Substitutions in a nanobody modelled against a Salmonella regulatory protein

The starting design was a nanobody (VHH) of 113 residues, modelled on a regulatory protein from Salmonella enterica. Residues are numbered sequentially along each chain, not by an antibody scheme.

Target sequence: MNLLQMDMNLLKVLYVLLETGSTGKTAQKLALSPSAVSHALMRLRDALHDPLFRREGNRQIPTPYAQALRDKLTPVFVSLNGGAVWR

Starting nanobody: DVQLVESGGGLVQPGGSLRLSCAASESTLSDHVMAWYRQGPGEQRELVAVIVDDRLTAYADSVKGRFTISRDNAKNMVYLLMSNLRPEDTAVYYCNRGNQGPWGQGTQVTVSS

All structures and effects described here are computed predictions, untested by experiment.

In CDR1, Asp31 formed a salt bridge with target Lys72, while His32 and Val33 lay against the target between Tyr65 and Leu73. In CDR2, Val50, Val52, Leu56 and Ala58 together covered target Met8, Leu11, Leu48 and Leu69, and Asp53 and Arg55 supplied hydrogen bonds. Framework residues Tyr37, Arg45 and Leu47 added further packing. This design was the first template, the best design so far, on which each variant was built and against which it was judged.

The variant carrying T57I and Y59M, both in CDR2, was flagged as probably neutral for predicted affinity. Thr57 had made no stable contact, and Tyr59 had only grazed target Met8. Ile57 rested on target Leu3 and Gln5 and formed main-chain hydrogen bonds with Leu4 and Met6, while Met59 formed one with Met8. Such bonds need no particular side chain, and here they brought no net advantage. The template was kept.

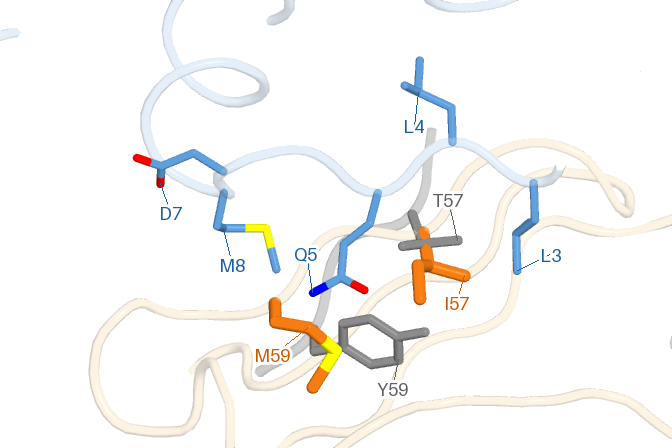
T57I and Y59M near target Leu3, Gln5 and Met8, with old side chains gray, new ones orange and target residues blue. Dashes in these pictures mark polar contacts in a single prediction; only those that persist from model to model count as bonds in the text.

D31E in CDR1 and R55F in CDR2 were examined next, and predicted binding was essentially unaffected. Glu31 kept the negative charge but lost the salt bridge to target Lys72. Arg55 had touched target Leu48 and His49 and hydrogen-bonded to the Leu48 backbone, whereas Phe55 paired its main chain with that of Leu4. Gains and losses may have cancelled, and neither substitution was retained.

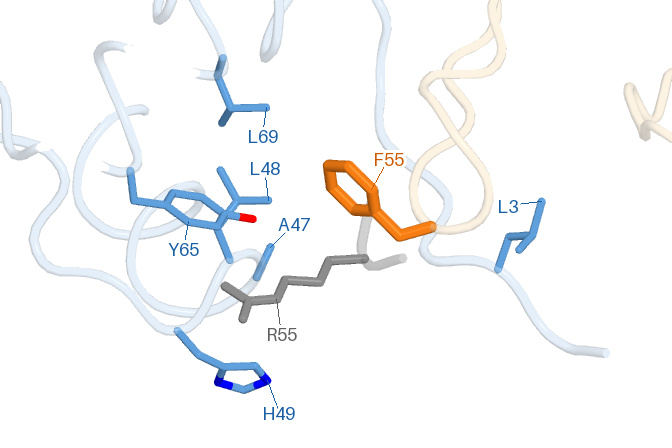
R55F with target Leu3, Leu48, His49 and Tyr65.

With Q100E in place in CDR3, modelled binding stayed level. Gln100 had brushed target Pro75, and Glu100 sat more closely against it. Proline offers no charged partner for a carboxylate, which may be why the substitution added little. The template was unchanged.

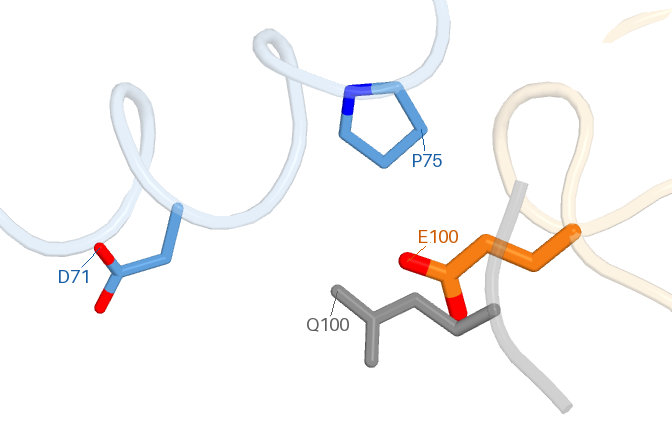
Q100E beside target Asp71 and Pro75.

The predicted affinity conferred by V33L in CDR1 and D53G in CDR2 trailed that of the template. Leu33 met the same target residues as valine, Lys72 and Leu73. Gly53, having no side chain, lost the hydrogen bond to target Tyr65 and most of its packing there. The nanobody also shifted on the target. Either substitution could have been responsible, and both were dropped.

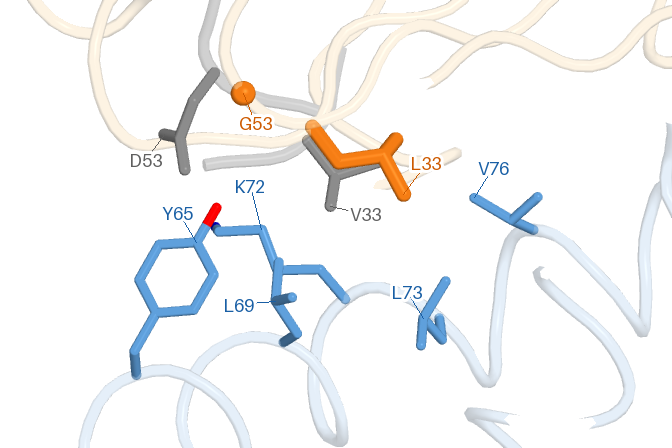
V33L and D53G with target Tyr65, Leu69, Lys72 and Leu73.

For V50W and A58W, both in CDR2, the prediction was a steep fall in affinity. Val50 had lain against target Leu11 and Ala58 against Met8, but the variant could not be placed reliably on the target. Two tryptophans probably demanded more room than this hydrophobic patch offered. The pair was discarded.

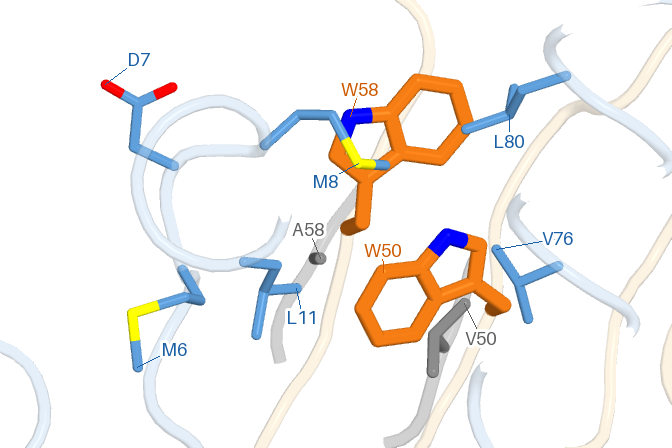
V50W and A58W among target Met6, Met8, Leu11 and Val76.

The predicted effect of D53N and Y59F, again in CDR2, was weaker binding. Phe59 leaned on target Gln5 and made main-chain hydrogen bonds with Met6 and Met8, considerably more contact than tyrosine had made. Asn53, similar to aspartate in shape but uncharged, lost the hydrogen bond to target Tyr65. A second setback involving position 53 suggested that aspartate mattered there, without proving it. The template stood.

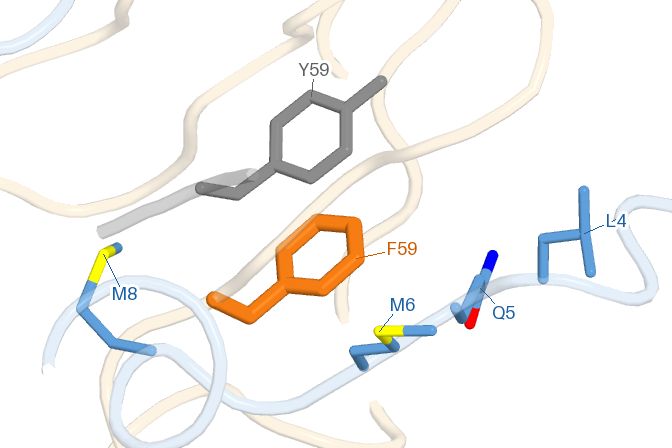
Y59F alongside target Leu4, Gln5, Met6 and Met8.

The neighboring CDR2 substitutions D54E and R55Y were flagged for a gain in predicted affinity. Asp54 had lacked a steady partner, and Glu54 only skimmed target Leu3. Tyr55 exchanged the arginine's contacts around target Leu48 for a main-chain hydrogen bond with Leu4. Elsewhere, nanobody Glu46 gained a salt bridge with target Arg87, and Val52 reached Lys72. Phe55 had made the same Leu4 bond without a net benefit, so that bond alone seemed an incomplete explanation. This variant became the template, with both substitutions carried forward.

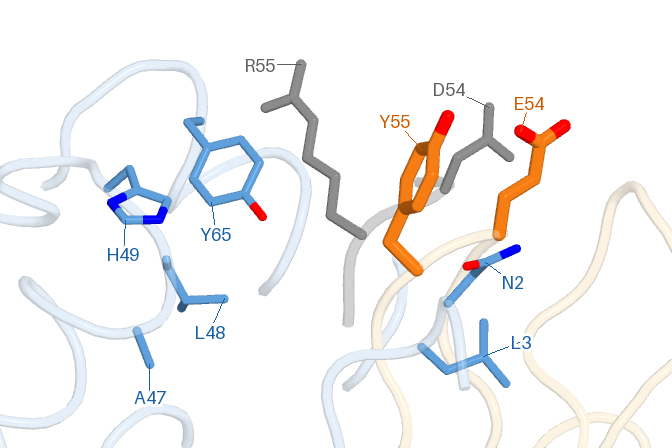
D54E and R55Y with target Asn2, Leu3, Leu48 and His49.

When G98N was examined in CDR3, computed binding was diminished. Gly98 had formed a main-chain hydrogen bond with Val76, in a target helix. Asn98 instead touched Pro75 and made a hydrogen bond involving backbone with Ser79, and the Glu46 salt bridge to target Arg87 disappeared. Glycine may have allowed a close approach that a side chain obstructed, and it was retained.

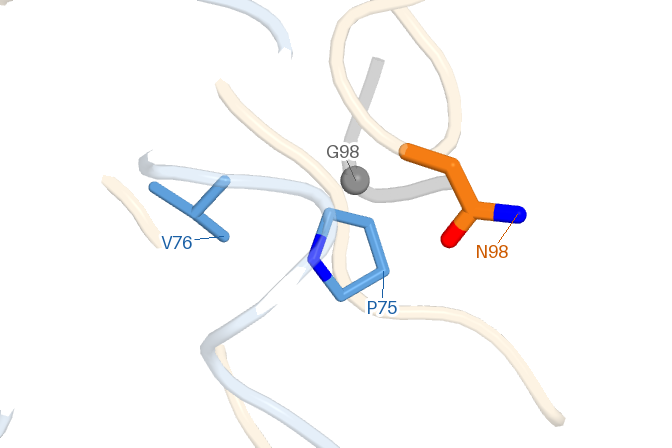
G98N next to target Pro75 and Val76.

With Y59F in CDR2 and N99P in CDR3, predicted binding rose. In this template Tyr59 already lay on target Gln5 and bonded through its main chain to Met6 and Met8, and Phe59 preserved all of this. Asn99 had contacted target Ser79, while Pro99 reached Val76 as well. Proline's nonpolar ring suits a valine neighbor and may also have stiffened the loop, although its effect was not separated from that of Phe59. Both entered the new template.

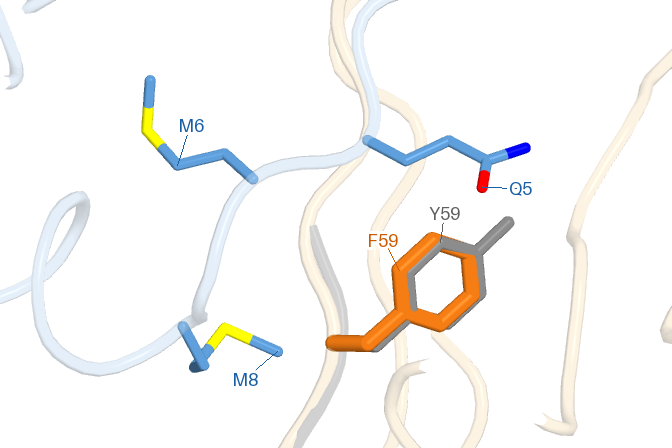
Y59F against target Gln5, Met6 and Met8.

The modelled affinity conferred by Y55T in CDR2 roughly equalled that of the template. Tyr55 had been resting on target Met1 and Asn2. The smaller threonine lost Asn2 but kept Met1 and the main-chain bond to Leu4, implying that the backbone mattered more here than the aromatic ring. Tyr55 remained in the template.

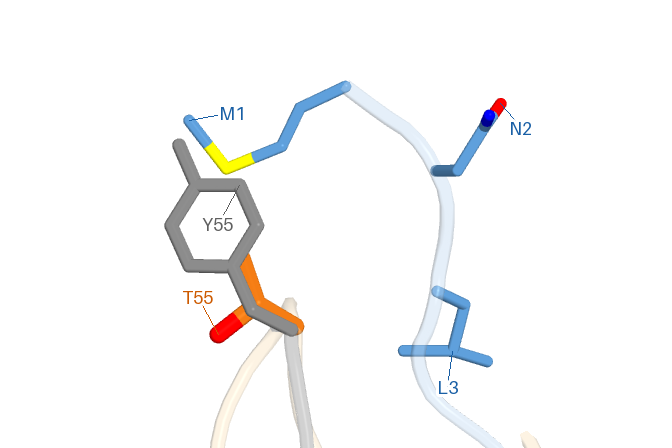
Y55T near target Met1, Asn2 and Leu3.

For the CDR2 pair D53Y and L56V, predicted affinity dropped sharply. In the template, Asp53 now formed a salt bridge with target Lys72, and Leu56 nestled among Leu4, Met6 and Leu48. The variant yielded no dependable binding orientation. Tyrosine removed the charge and added bulk, while valine shortened a hydrophobic anchor, so either could have undermined the interface. Neither was kept.

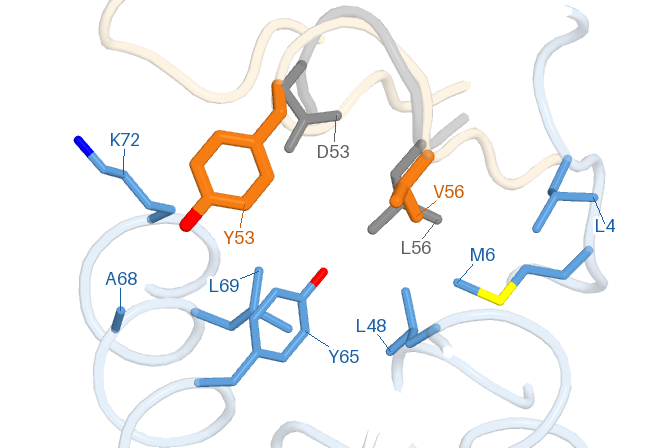
D53Y and L56V with target Leu4, Met6, Leu48 and Lys72.

The expected effect of V33P in CDR1 together with L56F in CDR2 was a weakening of binding. Pro33 touched target Lys72 and Val76, as Val33 had. Phe56 kept the leucine's partners and added target Leu11 and Leu69, while nanobody Val50 gained Val76. More contact did not mean a better fit, perhaps because the rigid ring crowded the site. The template was left as it was.

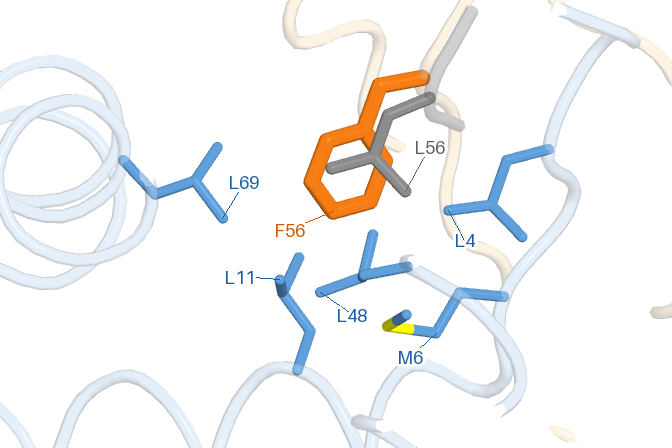
L56F among target Leu4, Met6, Leu11, Leu48 and Leu69.

Y55T in CDR2 combined with P99L in CDR3 was flagged for a loss of predicted affinity. Thr55 again held the main-chain bond to target Leu4, though it no longer lay against Met1 or Asn2. Leu99 kept target Ser79 but traded Val76 for Val78. Since Y55T alone had been about neutral, P99L was the likelier cause, possibly through lost Val76 packing or a looser loop. The variant was set aside.

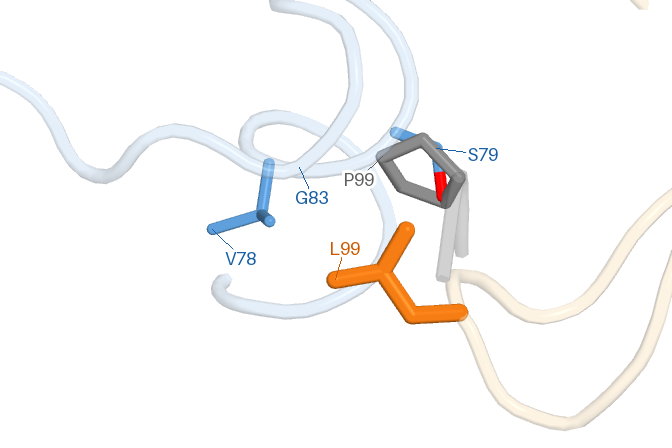
P99L with target Val78, Ser79 and Gly83, the old nanobody being superimposed on the new pose.

V52I and F59W were then examined in CDR2, and they reduced predicted binding. Val52 had only lightly touched target Leu11, Leu69, Lys72 and Leu73, whereas Ile52 pressed against all but Leu69. Trp59 reproduced the contacts of phenylalanine with target Gln5, Met6 and Met8. These contacts did not account for the decline, and neither enlargement was adopted.

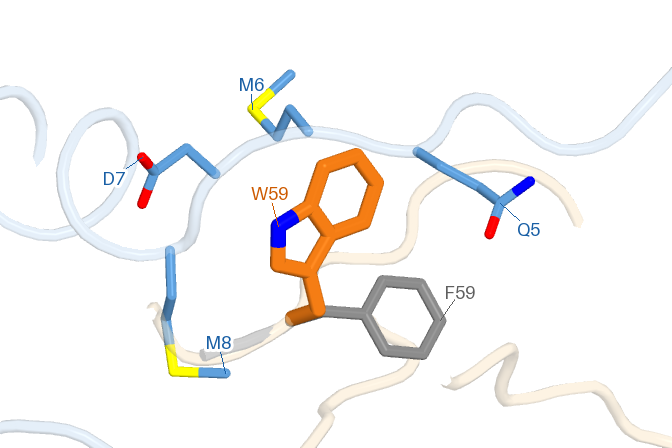
F59W beside target Gln5, Met6, Asp7 and Met8.

With F59L in CDR2 and R97P in CDR3, computed binding fell. Leu59 maintained the Gln5 packing and both main-chain bonds, and Pro97, like arginine, made only glancing contact with target Pro75 and Val76. Nanobody Lys64 even gained a salt bridge with target Asp7. The contacts left the loss unexplained, although proline might have strained the base of the loop. The template was retained.

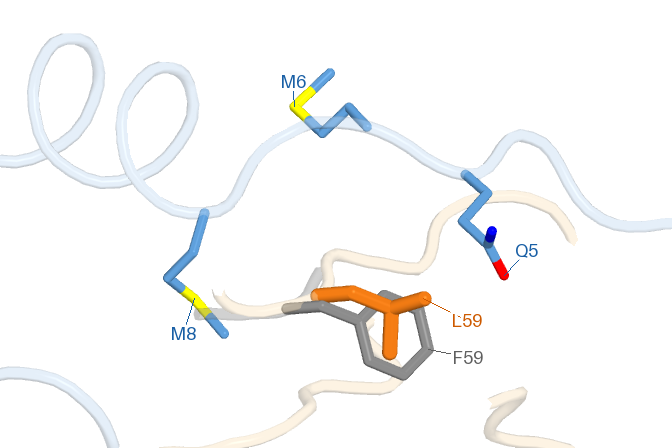
F59L with target Gln5, Met6 and Met8.

The predicted affinity conferred by V33P alone, in CDR1, exceeded that of the template. Pro33 met the same target residues as valine, Lys72 and Val76, but nanobody Val50 now packed against target Val76 and Val52 against Leu73. Proline may have helped these neighbors settle onto the helix. The result also pointed to L56F as the liability in the earlier pairing. V33P was carried forward.

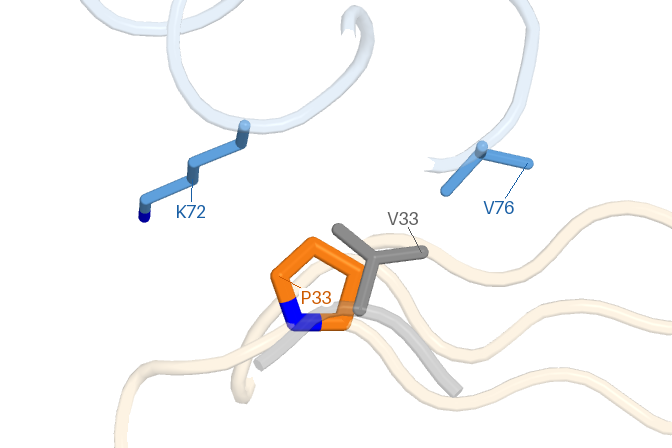
V33P against target Lys72 and Val76.

This variant was the best design overall, differing from the start by V33P, D54E, R55Y, Y59F and N99P. Its predicted binding was far better than that of the starting nanobody, although confidence in the modelled interface was only moderate.

Final nanobody: DVQLVESGGGLVQPGGSLRLSCAASESTLSDHPMAWYRQGPGEQRELVAVIVDEYLTAFADSVKGRFTISRDNAKNMVYLLMSNLRPEDTAVYYCNRGPQGPWGQGTQVTVSS

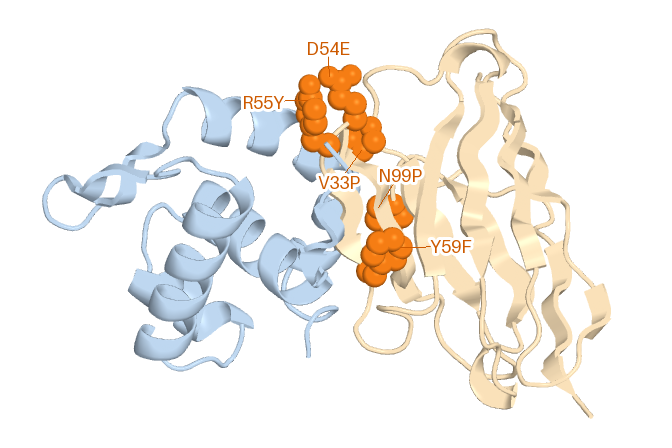
The final complex, with the target pale blue, the nanobody pale orange and the side chains that differ from the start shown as orange spheres.

The predictions favored a binder whose CDR2 ran alongside the target's N-terminal strand, with Tyr55, Thr57 and Phe59 making main-chain hydrogen bonds to target Leu4, Met6 and Met8. Position 55 accepted tyrosine or threonine. Phenylalanine served at 59, though its individual advantage was never isolated. Beside this strand, the models favored small to medium nonpolar side chains: Leu47, Val50, Leu56 and Ala58 covered target Leu4, Met6, Met8, Leu11 and Leu48. On the helical surface around target Lys72, Leu73 and Val76, they favored prolines at 33 and 99, valine at 52, glycine at 98 and aspartate at 53 to pair with the lysine.

The changes to avoid, on these predictions, were tryptophans at 50 and 58 together, phenylalanine at 56, asparagine at 98 and probably leucine at 99. Every variant that replaced Asp53 also fared worse, though each carried a second substitution. Across the modelled interface, compact side chains that preserved the strand pairing and the salt bridge were preferred over added bulk.